User: The target is glycine cleavage system H protein from Anaeramoeba flamelloides.

Target sequence: MLNKLTKTNFKPQSFAVVGVSSLLKRNFVKYYTQNHEWIDVNGKETKSGISEKAAKDLGDIVYVELPEVGETFPKDETYGVIESVKAASDVYMPVESEIIEVNEKLIDDPGLVNQSAETEGWLIKVVIKNHDELKSLMNKEEYVKFCEQEEH

Starting binder: SKRAVKKYLREKSREFRKKTREKFQEMQEKYGKDMSYDEFEDEFEDFIEKEMRKTLKELTPEEKKIFLKLVGKPSKRYKKLAEKLQ

A model of the two together, with the target as the first chain:
Amino acid sequence: MLNKLTKTNFKPQSFAVVGVSSLLKRNFVKYYTQNHEWIDVNGKETKSGISEKAAKDLGDIVYVELPEVGETFPKDETYGVIESVKAASDVYMPVESEIIEVNEKLIDDPGLVNQSAETEGWLIKVVIKNHDELKSLMNKEEYVKFCEQEEH
Amino acid sequence: SKRAVKKYLREKSREFRKKTREKFQEMQEKYGKDMSYDEFEDEFEDFIEKEMRKTLKELTPEEKKIFLKLVGKPSKRYKKLAEKLQ
Repeated sequence: MLNKLTKTNFKPQSFAVVGVSSLLKRNFVKYYTQNHEWIDVNGKETKSGISEKAAKDLGDIVYVELPEVGETFPKDETYGVIESVKAASDVYMPVESEIIEVNEKLIDDPGLVNQSAETEGWLIKVVIKNHDELKSLMNKEEYVKFCEQEEH
Repeated sequence: SKRAVKKYLREKSREFRKKTREKFQEMQEKYGKDMSYDEFEDEFEDFIEKEMRKTLKELTPEEKKIFLKLVGKPSKRYKKLAEKLQ
């Protein structure tokens, strides 16, 4: 007869799930931009980088320019550069954030971005300064559809 | 200030890396898929050394340390690409 022991009933469960979902999304939610960046929102372990598609489109990556720890960038401002043998491409901040760490493995091994763009090839760790801006980003399913539409 | 010096060195490192990328592209066009490991070492690495020396001449000893950390080891990744094309 306790809802928290057996399961949620359909009304309290639906309402509580919505509220709890907002808190849980803050702990583990990945978003994508139209410029093919991702941000994996996970408290103090919030990371960002470029999508696997962006890494493949660039080709063999030979250098990644990263910002300084402590810098703050507004949404859509360039914070770094990814350079391949073909071109250099700017990397834009997904949402207003402060840099708390950069992936220093990329200094001597930039090809890690090609191999593991969305995992070991992360670029920055951040503290998000404006969480409302996440509403303008895509989830994984929306990003996949966006990429399919660009190919046509 | 320290911030201005870091900005200056980041710009210097970007100029250096742009030249290295353009040189590699030039060599890919010149030799196509036939670029050998020896051609990479003889031409590309000599170019890298020459450009590095030009930039380092403009820098103080402390600035050199920061600049070298910023540019890393650019020939390491390009060497792998040259070997892969063979």

Advisor: All structures and effects discussed here are computed, not measured by experiment.

User: Is binding worse or better with the binder changes R21Y and Q25Y?

Advisor: Far worse, by prediction. In the starting binder's first helix, R21 forms a salt bridge with target E83 and rests against target V85, whose backbone hydrogen-bonds to binder Q25. Tyrosine cannot supply arginine's charge, a plausible cost, but this candidate has no reliable bound structure to inspect. The start remains the current lead.

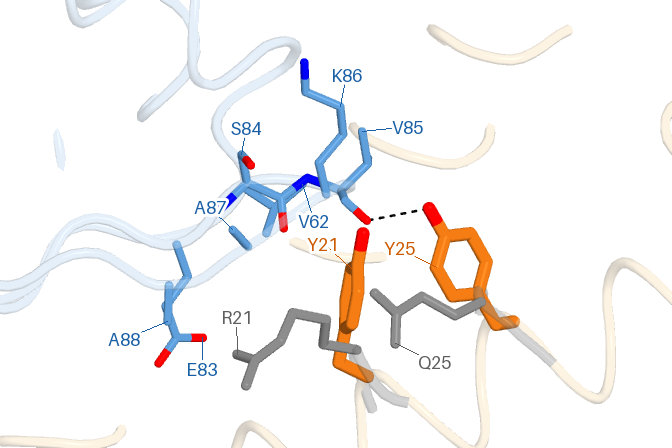
R21Y and Q25Y near target E83 and V85, with old side chains gray, new ones orange and target residues blue. Dashes in these pictures mark polar contacts in a single prediction; the description keeps to bonds found in a majority of the models.

User: Suppose F24A, K69R and Y78F are present. Is this a poorer binder?

Advisor: Yes, it is predicted to be poorer. Binder F24 and Y78 lie against target V85 and V62 respectively, while binder K69 grazes target I107. The new contacts are uncertain, though alanine probably sacrifices hydrophobic cover over that first valine.

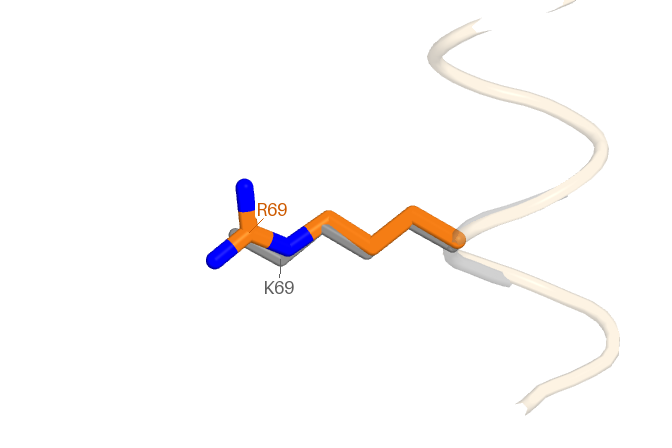
K69R overlaid on the earlier pose, with no target residue close enough to draw.

User: Will R21Y, K76Y and L81M let the binder engage the target more strongly?

Advisor: No, far less strongly in the model. Binder R21 loses the charge that pairs with target E83. In helix 4, K76 originally skims target D108 and L81 sits against target D60; their replacements cannot be placed reliably.

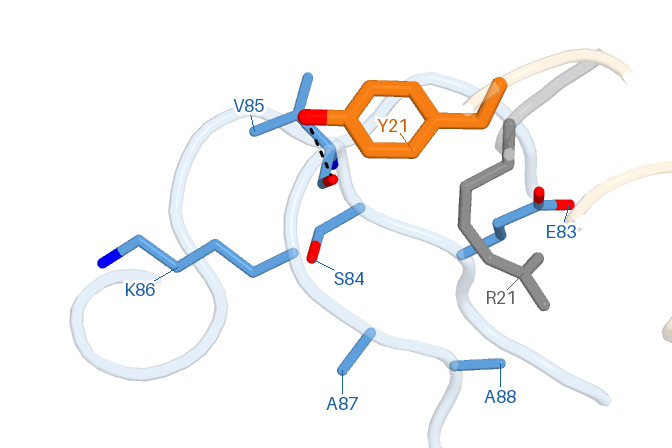
R21Y beside target E83 and V85.

User: Does the K69F, V71M, L81D candidate bind more tightly than the current lead?

Advisor: No; predicted binding is far weaker. Binder K69 and V71, in helix 3, only brush target I107 and Y63. No clear arrangement emerges afterward, but L81D would put a negative charge beside target D60, suggesting repulsion.

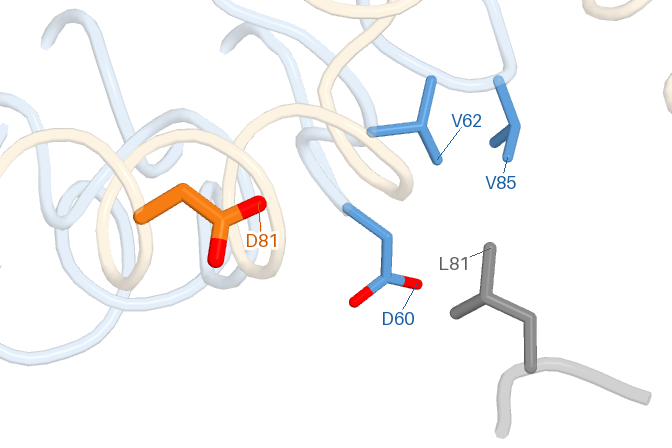
L81D overlaid on the earlier pose, near target D60 and V62.

User: True or false: R10V, R14E and R21F strengthen binding.

Advisor: False; modelled binding gets far weaker. These helix 1 arginines all form salt bridges, R10 and R14 with target E65 and R21 with target E83. The new geometry is unresolved, but removing their charges and adding an acid probably suits this acidic surface poorly.

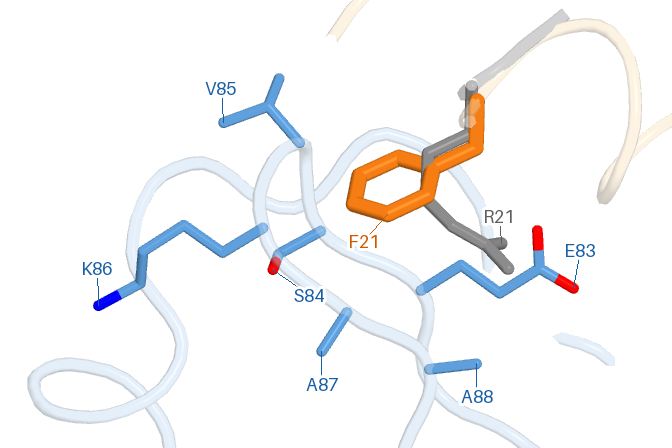
R21F overlaid on the earlier pose, near target E83 and V85.

User: Is binding worse or better with R21E and L81S?

Advisor: Far worse, as computed, with no dependable placement. Glutamate may repel target E83 where arginine attracts it, and serine offers less bulk than leucine against target D60.

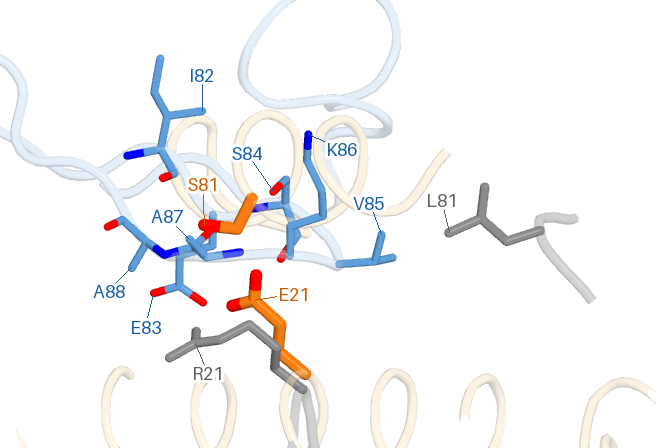
R21E and L81S overlaid on the earlier pose, with target E83 and V85.

User: Suppose we have R21L and Y78M. Does binding suffer?

Advisor: Yes, greatly, according to the prediction. Leucine could preserve binder R21's nonpolar contact with target V85, but not its salt bridge, and methionine removes the ring lying on target V62. Where either replacement settles is unclear.

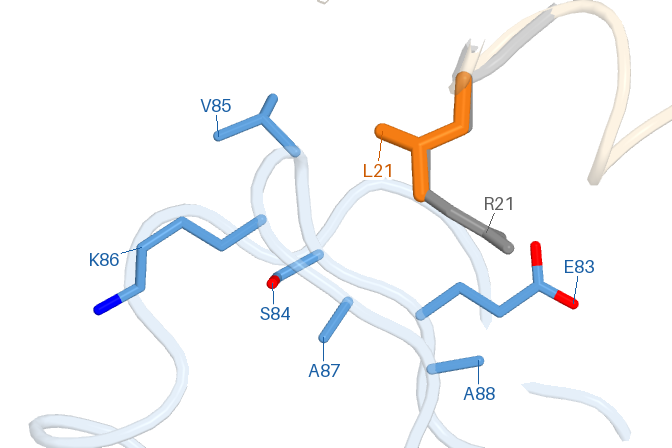
R21L overlaid on the earlier pose, near target E83 and V85.

User: Will A4E, V5L and R77V make the binder engage more strongly?

Advisor: Yes, far more strongly by prediction. Binder positions 4 and 5 make no lasting target contact before or after. In helix 4, R77 only grazes target V62, whereas V77 nestles against target V62 and P110. A compact hydrophobic side chain plausibly suits this nonpolar patch, although its contribution is not isolated. This candidate becomes the current lead.

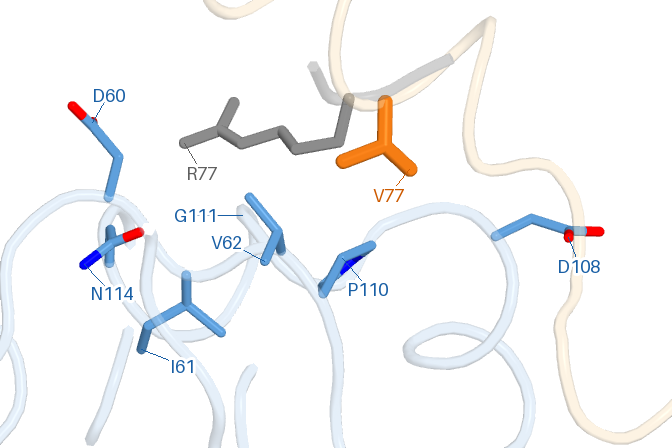
R77V beside target V62 and P110.

User: Does adding K73R and E83K give tighter binding than the current lead?

Advisor: No; computed binding is far weaker. Binder K73, in a loop, lies against target D108 and hydrogen-bonds to it through the backbone, while the binder's own E83 has no stable target contact. With no trustworthy new structure, the contacts do not explain the loss.

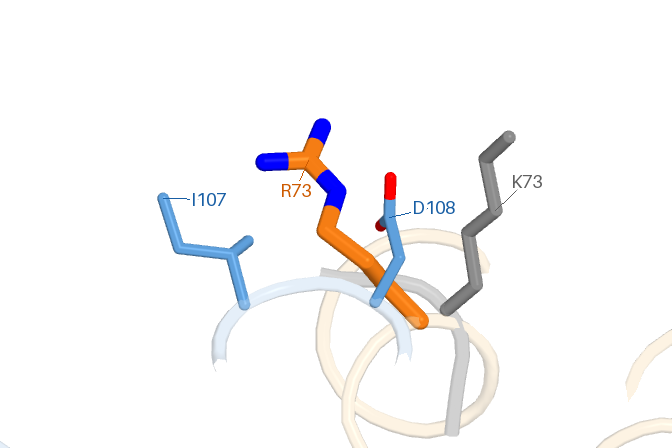
K73R near target I107 and D108.

User: True or false: R10K with K73R strengthens binding.

Advisor: True, predicted binding improves. Binder position 10 trades its salt bridge with target E65 for a light touch on target L66. Binder R73 keeps lysine's contacts with target D108 and adds a salt bridge, which may compensate. The contrast casts suspicion on E83K in the previous candidate. R10K and K73R both join the current lead.

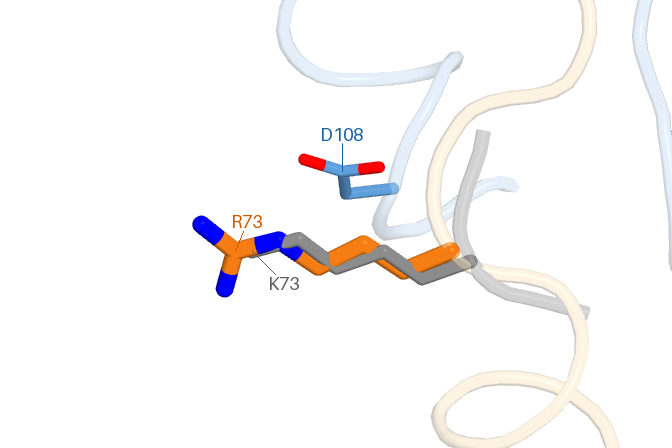
K73R beside target D108.

User: Is binding worse or better with P74A and A82V?

Advisor: Far worse in the model. Neither original helix 4 residue holds a steady target contact, and the candidate's placement is uncertain. Proline may help shape the start of that helix, but contacts offer no explanation.

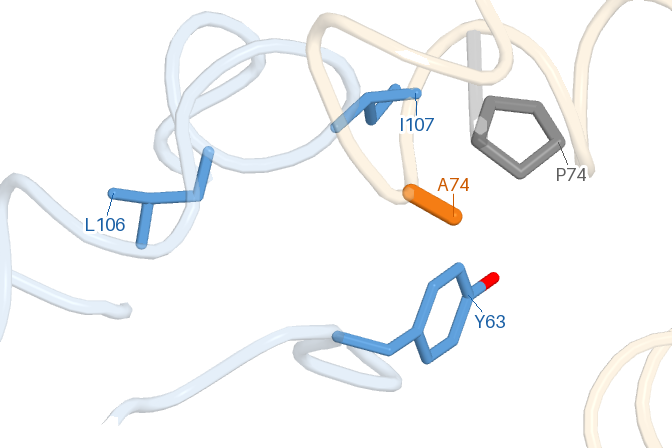
P74A overlaid on the earlier pose, near target Y63 and I107.

User: Suppose K10Y, R21S and L70Q are present. Is the binder poorer?

Advisor: Yes, it is expected to be far poorer. Binder K10 only skims target L66, but serine cannot replace R21's bridge to target E83. Binder L70 hydrogen-bonds to target Y63 through the backbone; glutamine could too, though the new contacts are unresolved.

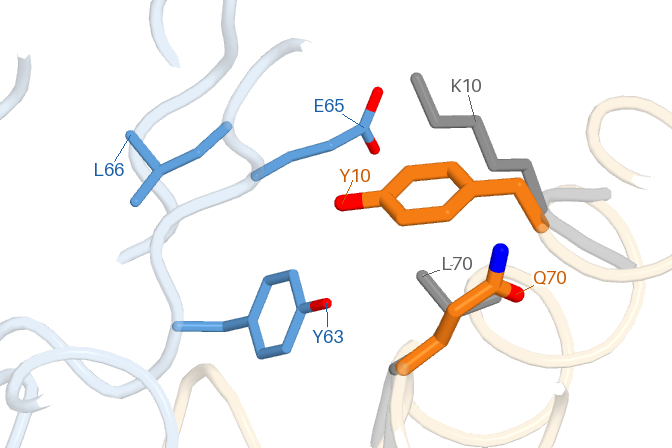
K10Y and L70Q overlaid on the earlier pose, near target Y63, E65 and L66.

User: Will L81K and L85K let the binder engage more strongly?

Advisor: No, far less strongly, as modelled. Binder K81 retains leucine's contact with target D60 and reaches target V62. However, binder position 85 loses its faint contact with D60, and binder K84 loses its salt bridge there. Crowding lysines together may disturb that existing pair.

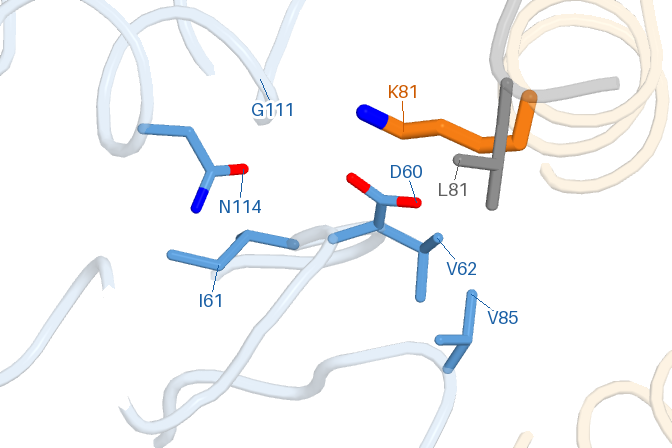
L81K beside target D60 and V62.

User: Does the M27L, E41L, E83D candidate bind more tightly than the current lead?

Advisor: Yes, it is predicted to bind more tightly. These positions, in binder helices 1, 2 and 4, make no persistent target contact before or after, so contacts do not explain the gain. All three changes carry forward.

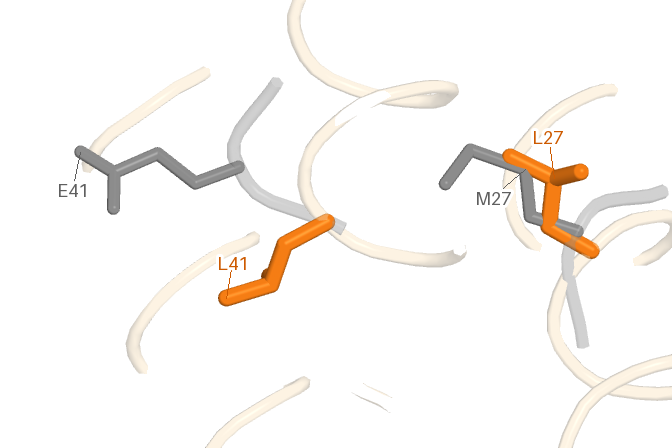
M27L and E41L, with no target residue close enough to draw.

User: True or false: E11K and E29K strengthen binding.

Advisor: False; computed binding gets weaker. Neither helix 1 position steadily touches the target in either form. Elsewhere, binder R17 gains packing against target E83, while binder R73 loses its backbone hydrogen bond to target D108, so the effect may be indirect.

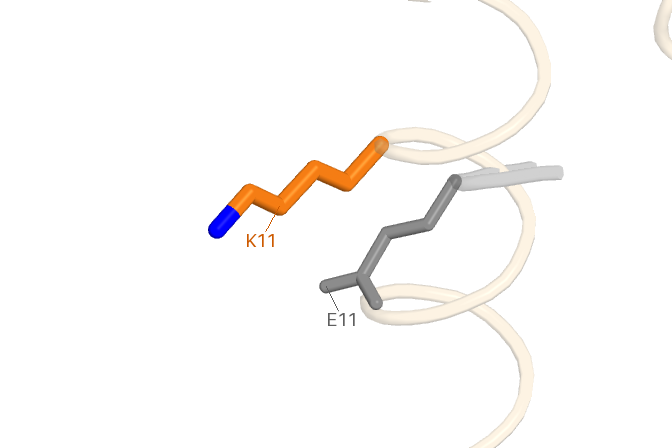
E11K, with no target residue close enough to draw.

User: Is binding worse or better with E58D and V77R?

Advisor: Worse, by prediction. Binder position 58 stays off the interface. Where V77 fits against target V62 and P110, arginine hydrogen-bonds to the V62 backbone and spreads across target Y63, I107, D108 and P110. Binder K76 also gains contact with D108. These additions may not repay the cost of partly burying a flexible, charged side chain.

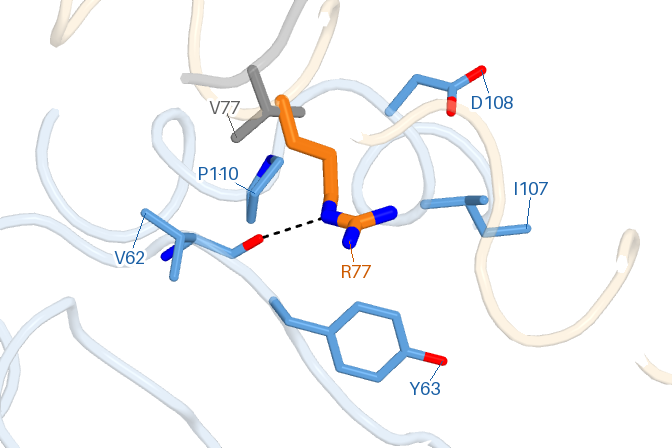
V77R among target V62, Y63, I107, D108 and P110.

User: Suppose we have R17P, F24V and Y78F. Does binding suffer?

Advisor: Yes, severely in the model. Binder R17 lies on target Y63 and bridges target E65 and E83; proline removes that charge and probably distorts helix 1. The other changes alter side chains covering target V85 and V62, and no convincing complex emerges.

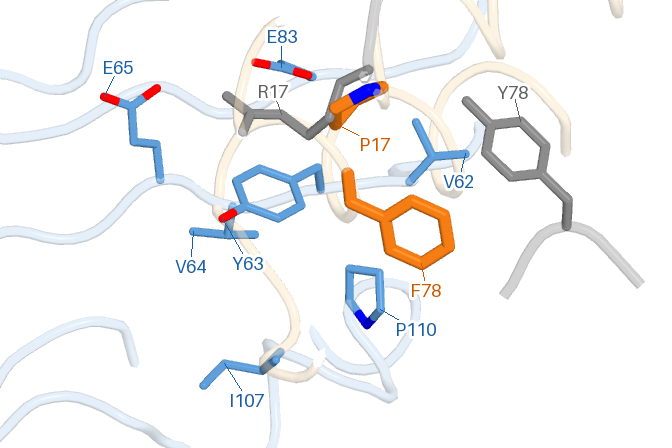
R17P and Y78F overlaid on the earlier pose, near target V62, Y63, E65 and E83.

User: Will V77F, Y78F and L81R make the binder engage more strongly?

Advisor: No, predicted engagement is far weaker. The original helix 4 residues together cover target V62, P110 and D60. Larger side chains at binder positions 77 and 81 may crowd this patch, though their placement is uncertain.

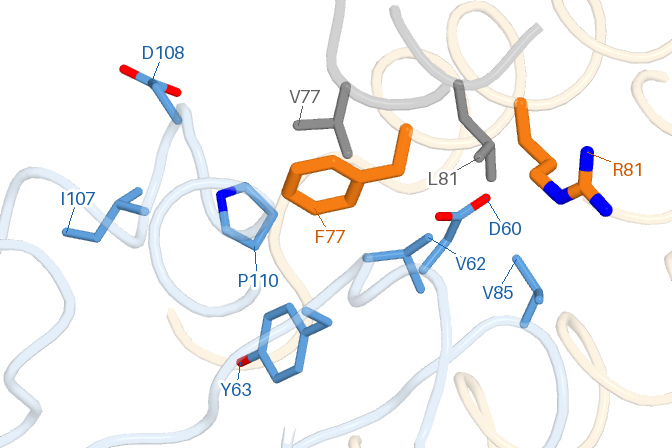
V77F and L81R near target D60, V62 and P110.

User: Does the K6R, K69I, V77M candidate bind more tightly than the current lead?

Advisor: No; modelled binding is far weaker. Binder K6 pairs with target E68, K69 brushes target I107, and V77 meets target V62 and P110. The new contacts are unclear; methionine may be too long for valine's niche.

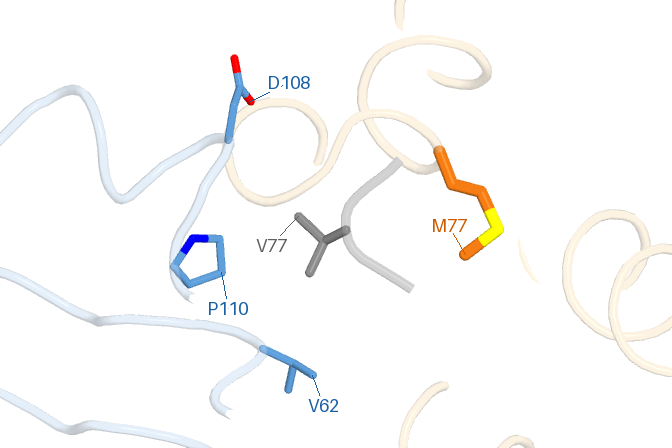
V77M overlaid on the earlier pose, near target V62 and P110.

User: Which design is best overall?

Advisor: The one carrying A4E, V5L, R10K, M27L, E41L, K73R, R77V and E83D, which is predicted to bind far better than the start.

Its sequence: SKRELKKYLKEKSREFRKKTREKFQELQEKYGKDMSYDEFLDEFEDFIEKEMRKTLKELTPEEKKIFLKLVGRPSKVYKKLADKLQ

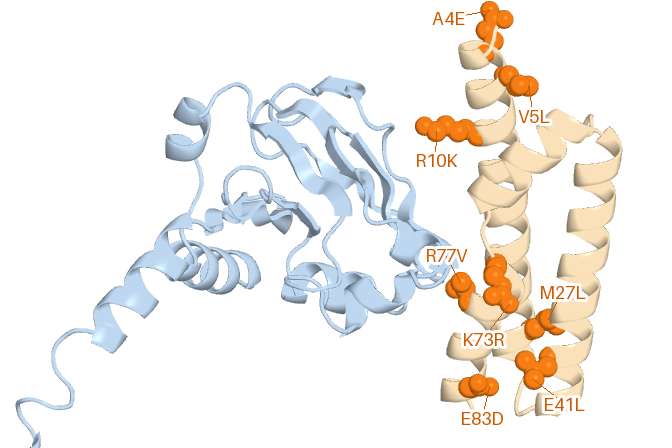
The final complex, with the target pale blue, the binder pale orange and changed side chains as orange spheres.

User: What does this target want from a binder?

Advisor: The predictions favor well-placed positive charges. Binder K6 pairs with target E68, R14 with target E65, R17 with target E65 and E83, R21 with target E83, K80 with target D109, and K84 with target D60. Binder R73 sits against target D108.

They also favor close packing: aromatic binder F24 on target V85, compact V77 on target V62 and P110, aromatic Y78 on target V62, and aliphatic L81 beside target D60. Binder Q25 and L70 add hydrogen bonds involving backbone atoms, to target V85 and Y63 respectively.

They disfavor every candidate that replaces binder R21, F24, Y78 or L81, or enlarges V77, although these changes always come with others. Adding lysines indiscriminately also looks unhelpful, even against such an acidic surface.